# Mutations in a minibinder against a Flavobacteriaceae SGNH hydrolase-type esterase domain-containing protein

A lone cysteine, set in a helix among aliphatic side chains and lysines, marks the site examined on this target, an SGNH hydrolase-type esterase domain-containing protein from Flavobacteriaceae.

Target sequence: MKNNSYKIVCFGDSTTDATFIPKDAKHQVNYKHLKVFSQILGDELASLLDKKLEVINSGISGDTTEDAKHRFQSDVLDHNPDIVFIQFGANDQSIRQDLGKSTANVSLDSFRENLLYFITELKKTGCKIILMTPGIMLWTDAFKLNYFRAPYRLQEPMGLNGNLKNYIPIICKLALLENIELINIFNKQIAHSQAHNMFDLLPDGIHPNSKGHEFIATIILNHLKI

Starting binder sequence: NYLKYIALWIDANNWLFEMEINPKDKESLKKYLKLFDKFDKEFDKAFDGKADFEELDKLYEQMKDVYKEWKEKQEKEEK

The two are predicted to dock like this:
């Protein structure tokens, strides 16, 4: 009976998660009634289709690609999606130096292998695969307590992005090698930052508010134009 | 500016990768690699606040020109 529904899965972390709530209570007011990009896509695309549209949000705050491997079957494949958006990397690249860590949560090699696994399995289903880079990250006082040595740069205003430099190319190279679509959220946000205060979109430095999600959704909708 | 130069570095690295997996034009790749090595080393100085941003801009434009010429050759040599 619902075989003619069009299904979109958004697979990701806290930037995807529709139930995201910041851990720091001082930021929580900025995320009340959060409308995430998957919900905006649902609203905007529903009138363009002759079938029912289902947009499934498979974002889990805090997830790396390693964590996401364990839920890939139930959260993605079991839905039989027509399109999957995949956005990971921010948690994978993280080196929690305050916890005595000297390496990222997920190594570059494992990050590549995990993304390739998702791509390979999705190709077997024939769905459209769209990779998305992480967004930019902004320093806060809290982050400077967690990230304070190379590759992070406390003296640079945007030095929290120091390890994304190494992870984003993995995403870009996989898109090229696997001949799948790429949306470079990182570069789009850099372009916006030339004329706008990015804290208006990223009040806690890394998580989009509703306006930040509207920006992401606009990028996605522009990419999808036929 | 630091964020801008991360984006430029990512562009330059992606162009290098594309050229490396299509290695028909060894001379363009060799020219590009020399520019990329200089760019990467100068970019590393940005982490200490010592980068010459005019030099970074110059090297980026030179890499972009080499890549564009290489890309045009690939398209003309279709099939």
């Amino acid at each position: 009976m619902k075989n003619n529904s069009y299904k979109i899965v958004c697979f990701g972390d806290s930037t995807t998660d529709a139930t995201f709530i910041p851990k720091d209570a001082k930021h929580q007011v900025n995320y009340k009634h959060l409308k995430v990009f998957s919900q905006i896509l649902g609203d905007e695309l529903a009138s363009l289709l002759d079938k029912k549209l289902e947009v499934i949000n498979s974002g889990i705050s805090g997830d790396t690609t390693e964590d996401a491997k364990h839920r890939f079957q139930s959260d993605v494949l079991d839905h039989n999606p027509d399109i999957v958006f995949i956005q990971f990397g921010a948690n994978d690249q993280s080196i929690r130096q305050d916890l005595g860590k000297s390496t990222a949560n997920v190594s570059l090699d494992s990050f590549r292998e995990n993304l390739l696994y998702f791509i390979t399995e999705l190709k077997k289903t024939g769905c459209k695969i769209i990779l998305m880079t992480p967004g930019i990250m902004l320093w806060t006082d809290a982050f400077k307590l967690n990230y304070f040595r190379a590759p992070y740069r406390l003296q640079e205003p945007m030095g929290l992005n120091g390890n994304l430099k190494n992870y984003i190319p993995i995403i870009c190279k996989l898109a090229l090698l696997e001949n799948i679509e790429l949306i470079n959220i990182f570069n789009k946000q850099i372009a916006h930052s030339q004329a706008h205060n990015m804290f208006d979109l990223l009040p806690d430095g890394i998580h989009p508010n509703s306006k930040g999600h509207e920006f992401i959704a606009t990028i996605i909708l522009n990419h999808l134009k036929i | 500016n630091y964020l801008k130069y991360i984006a430029l570095w990512i562009d330059a690295n992606n162009w290098l990768f594309e050229m490396e997996i299509n290695p028909k034009d060894k001379e363009s790749l060799k020219k590009y690699l020399k520019l990329f090595d200089k760019f990467d080393k100068e970019f590393d100085k940005a982490f200490d606040g010592k980068a010459d941003f005019e030099e970074l801009d110059k090297l980026y434009e030179q890499m972009k020109d080499v890549y564009k010429e290489w890309k045009e050759k690939q398209e003309k040599e279709e099939k």

All structures and binding effects described here were computed, not measured. Each candidate was made from and compared with the parent, the best design up to that point. The binder had 79 residues, so every higher residue number belongs to the target.

## 1. Leu3His

Leu3His was predicted to bind far more loosely than the parent and was discarded. In binder helix 1, Leu3 had nestled among target Ile136, Met158, Asn161 and Ile190; with histidine, no reliable complex emerged. A polar ring probably suited this largely nonpolar patch poorly.

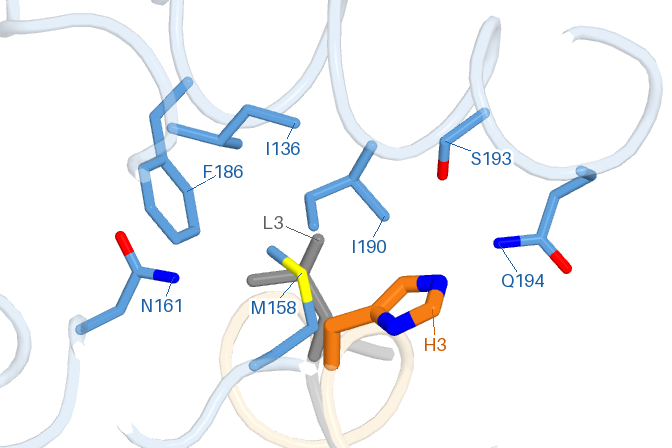
Leu3His (old side chain gray, new orange) near target Ile136, Met158, Asn161 and Ile190 (blue). Each close-up shows one of several predicted models, with close polar atoms joined by dashes; the text follows the consensus of the predictions, so the two can differ.

## 2. Asn13Asp/Phe17Trp/Ala46Val

Predicted affinity diminished sharply with Asn13Asp/Phe17Trp/Ala46Val, and the parent was kept. In helix 1, Phe17 had rested against target Lys173, Leu176 and Leu177, while Asn13 grazed Pro169 and Lys173; Ala46 in helix 2 just reached Glu156. The candidate could not be placed with confidence, and the effects of added charge and bulk could not be separated.

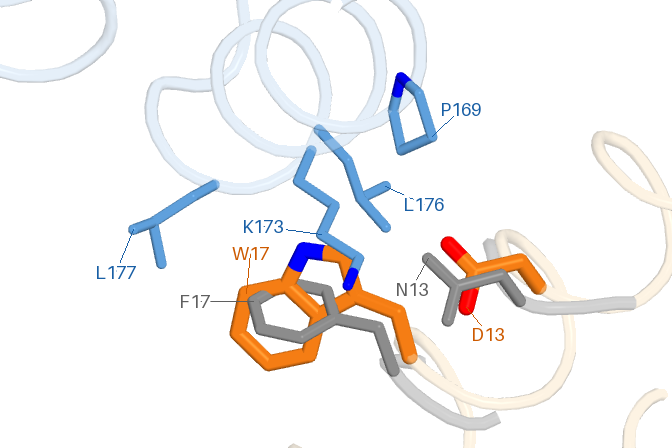
Phe17Trp and Asn13Asp with target Pro169, Lys173, Leu176 and Leu177.

## 3. Phe17Glu

Applied to the parent, Phe17Glu strongly disfavored modelled binding and was dropped. No dependable binding mode was found. Although glutamate could in principle pair with target Lys173, the ring's nonpolar cover over Leu176 and Leu177 apparently mattered more.

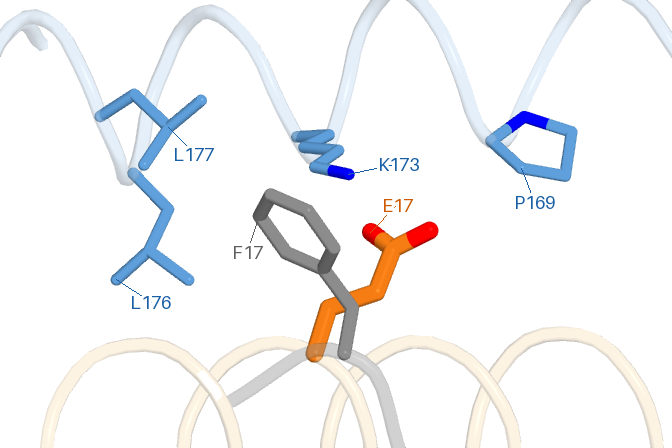
Phe17Glu beside target Lys173, Leu176 and Leu177.

## 4. Phe43Leu

Phe43Leu was computed to be far worse than the parent, which stayed in place. Phe43, in helix 2, had lain against target Lys165, and the leucine candidate's position on the target was uncertain. A flat ring may support the long lysine side chain better than a smaller, branched group.

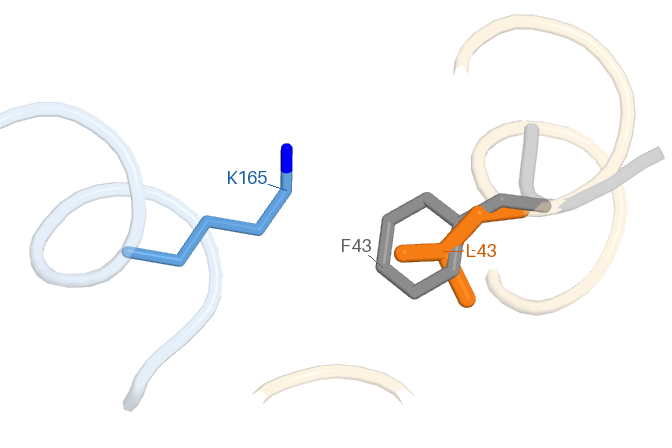
Phe43Leu next to target Lys165.

## 5. Ala7Met

With Ala7Met, predicted affinity rose greatly, and this candidate became the parent. Alanine in helix 1 had touched only target Ile190, whereas methionine also reached Asn187. Binder Asn1 additionally gained hydrogen bonds to target Gln194 and the Ser193 backbone. The longer, flexible side chain plausibly filled unused space and helped seat the N-terminus.

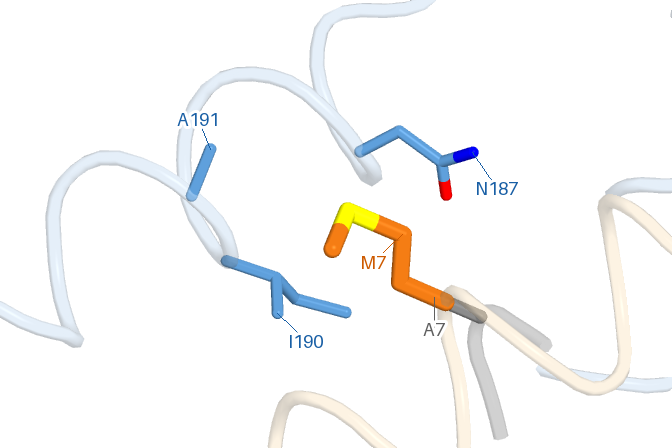
Ala7Met with target Asn187, Ile190 and Ala191.

## 6. Ala46Ile

The predicted outcome for Ala46Ile was a large loss, so the parent stood. Ala46 had skimmed target Gln155, Glu156 and Met158, but isoleucine held no stable contact. Binder Asn1 lost its bond to the Ser193 backbone, and Phe47 left Met158. A bulky, β-branched residue may have disturbed how helix 2 met this target loop.

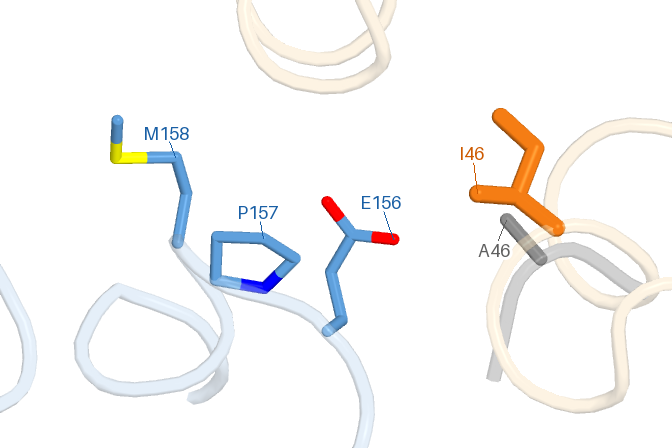
Ala46Ile near target Glu156, Pro157 and Met158.

## 7. Asn14Asp/Glu18Met/Phe47Tyr

Asn14Asp/Glu18Met/Phe47Tyr was expected to bind much more loosely than the parent and was set aside. In helix 1, Asn14 had packed against target Cys172, which aspartate only brushed, while Met18 preserved the Leu176 contact. In helix 2, Tyr47 kept Arg153 and Met158 but lost Lys165. Charge beside the cysteine may have been costly, although no mutation was isolated.

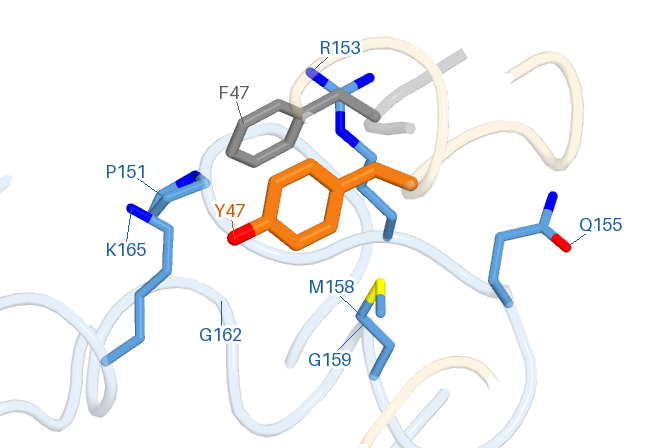
Phe47Tyr among target Arg153, Met158, Gly162 and Lys165.

## 8. Met7Ala/Lys24Asn/Phe47Tyr

Modelled affinity diminished with Met7Ala/Lys24Asn/Phe47Tyr, leaving the parent unchanged. Residue 7 lost target Asn187, Asn1 lost its hydrogen bonds, and Tyr47 retained only Arg153, though binder Tyr2 picked up Met158. Loop residue 24 had no lasting target contact in either form. Undoing the favorable methionine probably contributed to the decline.

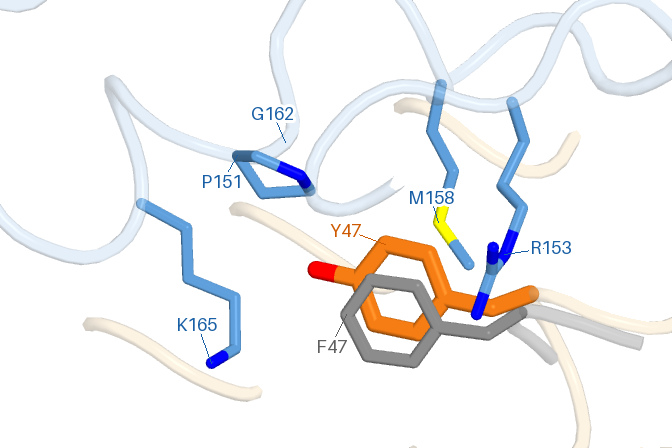
Phe47Tyr with target Pro151, Arg153, Met158 and Lys165.

## 9. Asn14Val/Ile21Leu/Phe47Tyr

Applied to the parent, Asn14Val/Ile21Leu/Phe47Tyr favored predicted binding, and all three mutations were carried forward. Val14 kept the contact with target Cys172, now through a nonpolar side chain, and residue 21 in helix 1 shifted from Leu176 to Leu177. Tyr47 retained Arg153, Met158 and Lys165, added Pro151, and formed hydrogen bonds to the Gly162 backbone and, through its own backbone, to Arg153.

Elsewhere, binder Asn1 added a bond to Ser193, Leu3 reached Glu156 and Ile10 reached Pro169. Because Tyr47 had also appeared in two poorer candidates, its fit seemed to depend on context, and the credit belonged to the combination.

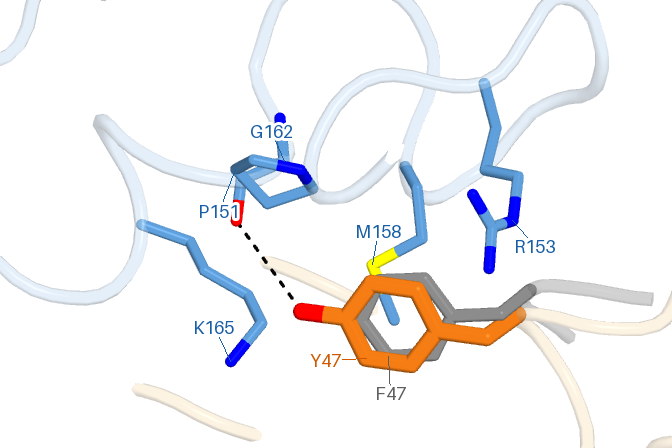
Phe47Tyr beside target Pro151, Arg153, Met158, Gly162 and Lys165.

## 10. Asn1Gln

Asn1Gln was predicted to be much worse than the parent and was not kept. The N-terminal asparagine had hydrogen-bonded to target Ser193 and Gln194, whereas glutamine found no consistent partner. Binder Leu3, Ile6 and Trp9 also lost or exchanged contacts. Since both residues carry an amide, the extra methylene presumably spoiled the geometry.

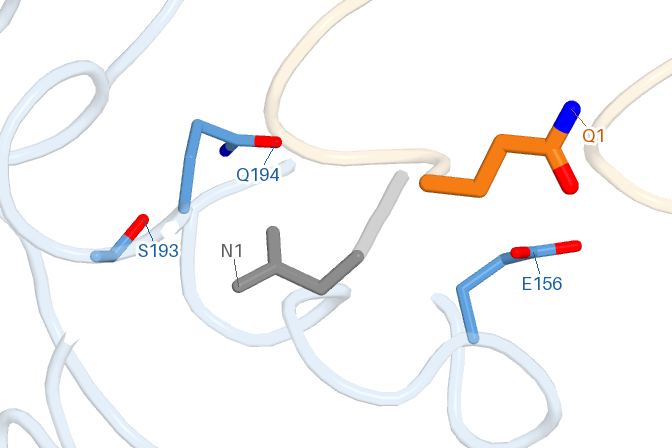
Asn1Gln near target Glu156, Ser193 and Gln194.

## 11. Lys4Leu

With Lys4Leu, computed affinity went down, and the parent was retained. Either side chain at this helix 1 position merely grazed target Ile190 and Gln194, so local contacts did not explain the result. Elsewhere, binder Asp11 lost its hydrogen bond to Asn187, Leu3 left Glu156 and Phe53 left Pro157.

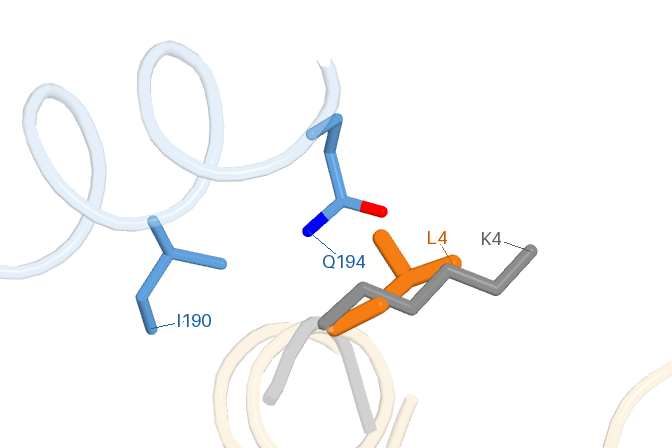
Lys4Leu with target Ile190 and Gln194.

## 12. Phe17Tyr

The predicted outcome for Phe17Tyr was essentially neutral, and the parent was not replaced. Tyrosine still covered target Lys173 and Leu176, but not Leu177. Binder Trp9 lost Pro169, while Ile6 gained Met158 and Phe43 gained Pro157. Unlike glutamate, a similarly sized aromatic ring apparently preserved enough packing.

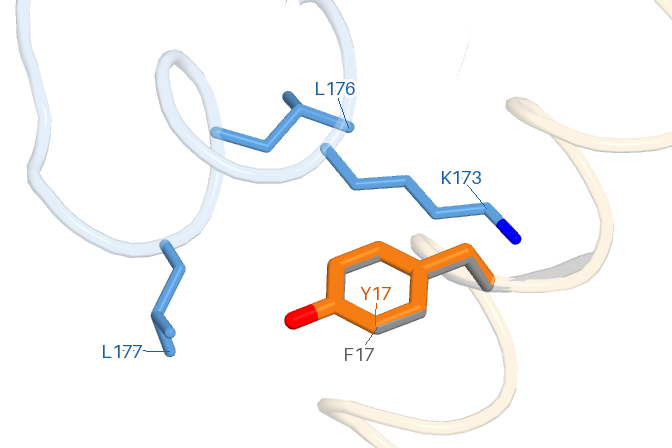
Phe17Tyr beside target Lys173, Leu176 and Leu177.

## 13. Asp11Asn/Asn22Val/Ala46Ile

Asp11Asn/Asn22Val/Ala46Ile was predicted to bind far less tightly than the parent and was discarded. Asp11 in helix 1 had hydrogen-bonded to target Asn187, Ala46 had sat against Pro157, and loop residue Asn22 had lacked a regular partner. The candidate yielded no trustworthy complex. Ala46Ile, already damaging alone, was a likely contributor.

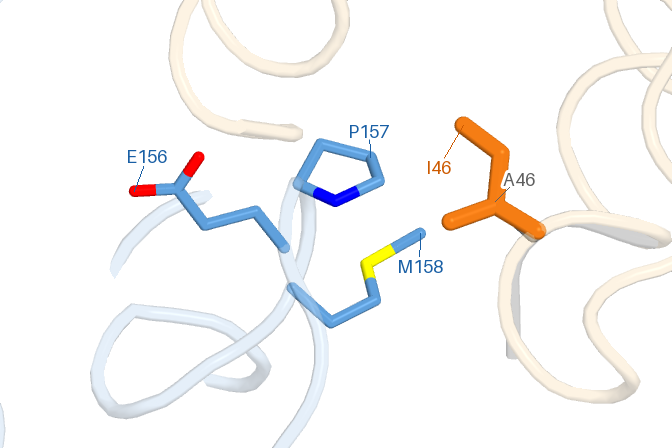
Ala46Ile, superimposed on the parent's pose, with target Glu156, Pro157 and Met158.

## 14. Phe53Leu

Expected affinity diminished with Phe53Leu, so the parent remained. Phe53 had reached from helix 3 to target Pro157, a contact leucine did not sustain. Binder Leu3 also lost Glu156, and Tyr47 lost Pro151. Aromatic rings stack well on proline, which may explain the preference.

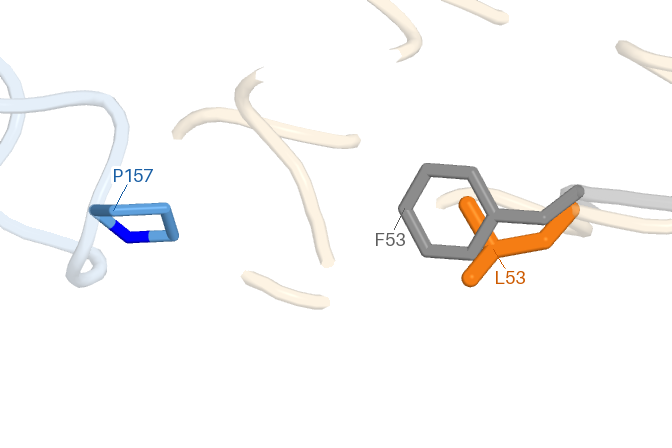
Phe53Leu next to target Pro157.

## 15. Asn1Gly/Ile6Lys/Phe17Tyr

Applied to the parent, Asn1Gly/Ile6Lys/Phe17Tyr strongly disfavored computed binding and was dropped. Its placement on the target was unresolved. Glycine removed the amide beside target Ser193 and Gln194, and lysine put charge where Ile6 in helix 1 had met Pro157, Phe186 and Ile190. As Phe17Tyr alone was neutral, either or both of those changes were probably responsible.

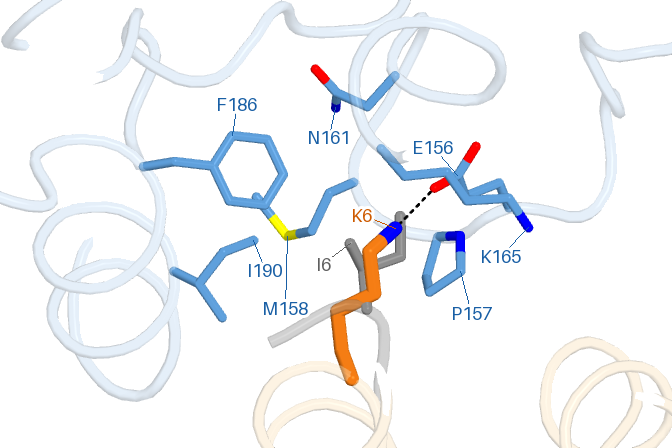
Ile6Lys among target Pro157, Lys165, Phe186 and Ile190.

## 16. Met7Tyr/Tyr47Phe/Phe53Tyr

Met7Tyr/Tyr47Phe/Phe53Tyr was modelled as far worse than the parent and went no further. Tyr7 kept target Asn187 and Ile190, but Tyr53 disengaged from Pro157. Phe47 retained only packing against Arg153 and Lys165, without the tyrosine's hydrogen bonds, and binder Asn1 lost Ser193. A poorer fit to the target loop was plausible, though individual effects remained unknown.

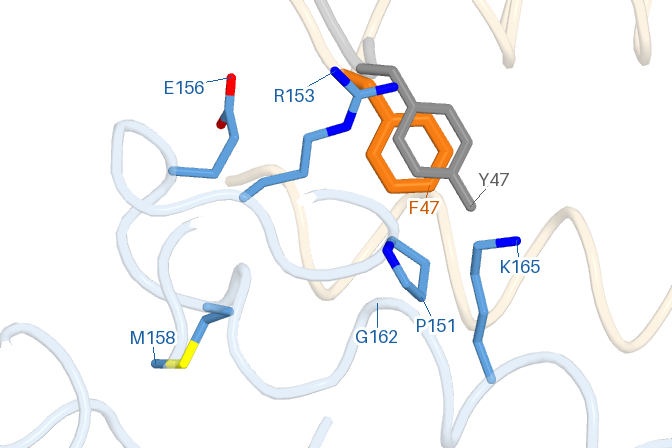
Tyr47Phe with target Pro151, Arg153, Met158, Gly162 and Lys165.

## 17. Leu3Glu

With Leu3Glu, predicted affinity fell, and the parent was kept. Glutamate still touched target Ile190 but lost Glu156, possibly through charge repulsion. Binder Asn1 lost its bonds to Ser193, and Ile6 exchanged Pro157 for Lys165. As with histidine, a polar side chain seemed ill suited here.

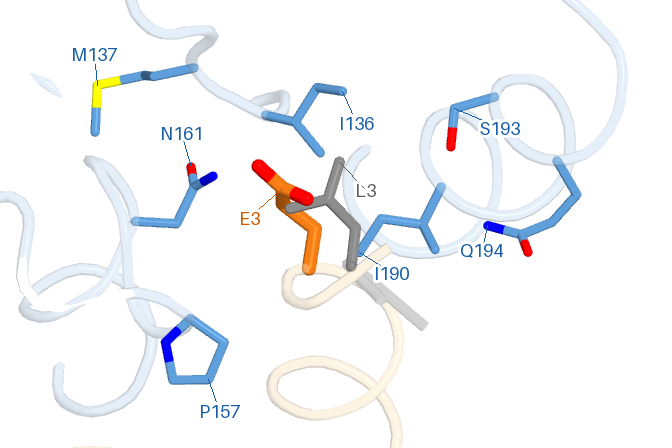
Leu3Glu near target Ile136, Pro157, Ile190 and Ser193.

## 18. Tyr2Phe/Leu3Ile/Ile10Val

The computed outcome for Tyr2Phe/Leu3Ile/Ile10Val was a large loss, and these helix 1 mutations were not adopted. Residue 2 stayed against target Glu156 but lost its backbone hydrogen bond to it. Residue 3 traded Glu156 for Met158, and Val10 kept Ile168 while losing Pro169 and Phe186. The hydrogen bonds of binder Asn1 also disappeared, suggesting that exact shape mattered even among similar side chains.

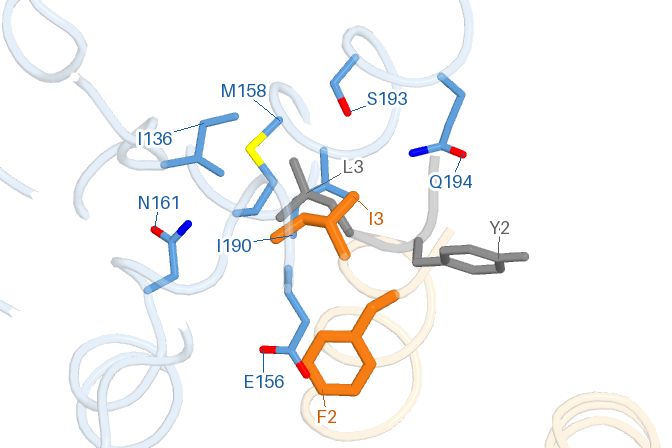
Leu3Ile and Tyr2Phe with target Glu156, Met158 and Ile190.

## The final design and the target's preferences

Candidate 9 was the best overall. It carried Ala7Met/Asn14Val/Ile21Leu/Phe47Tyr and was predicted to bind far better than the starting design, with a confidently modelled interface.

Final binder sequence: NYLKYIMLWIDANVWLFEMELNPKDKESLKKYLKLFDKFDKEFDKAYDGKADFEELDKLYEQMKDVYKEWKEKQEKEEK

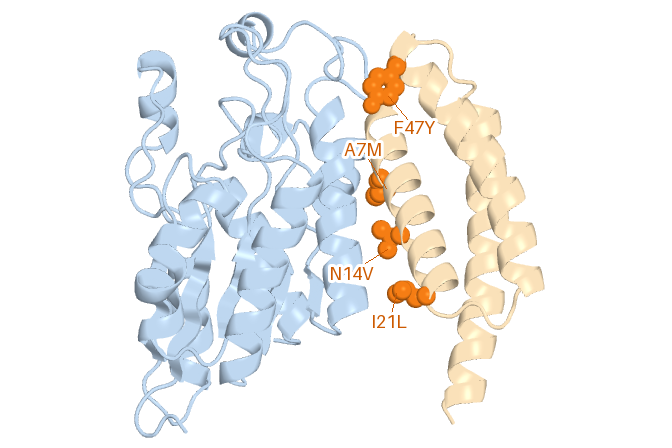
The final complex, with the target pale blue, the binder pale orange and side chains that differ from the start as orange spheres.

The predictions favored a largely nonpolar face on binder helix 1. Leu3, Ile6, Met7 and Ile10 covered the region around target Phe186 and Ile190, and phenylalanine or tyrosine at 17 lay over Lys173 and Leu176. A short amide at position 1 supplied hydrogen bonds to target Ser193 and Gln194.

Along the target loop and Lys165, the predictions favored aromatic rings at binder positions 43, 47 and 53, with a small alanine at 46. Hydrogen-bonding Tyr47 was favored in combination with Val14, against target Cys172, and Leu21, against Leu177.

The changes to avoid were polar residues at 3, glutamate at 17, a longer amide at 1, bulk at 46, and leucine at 4, 43 or 53. Charge at 6 or 14 also looked unfavorable, though it was tested only alongside other mutations.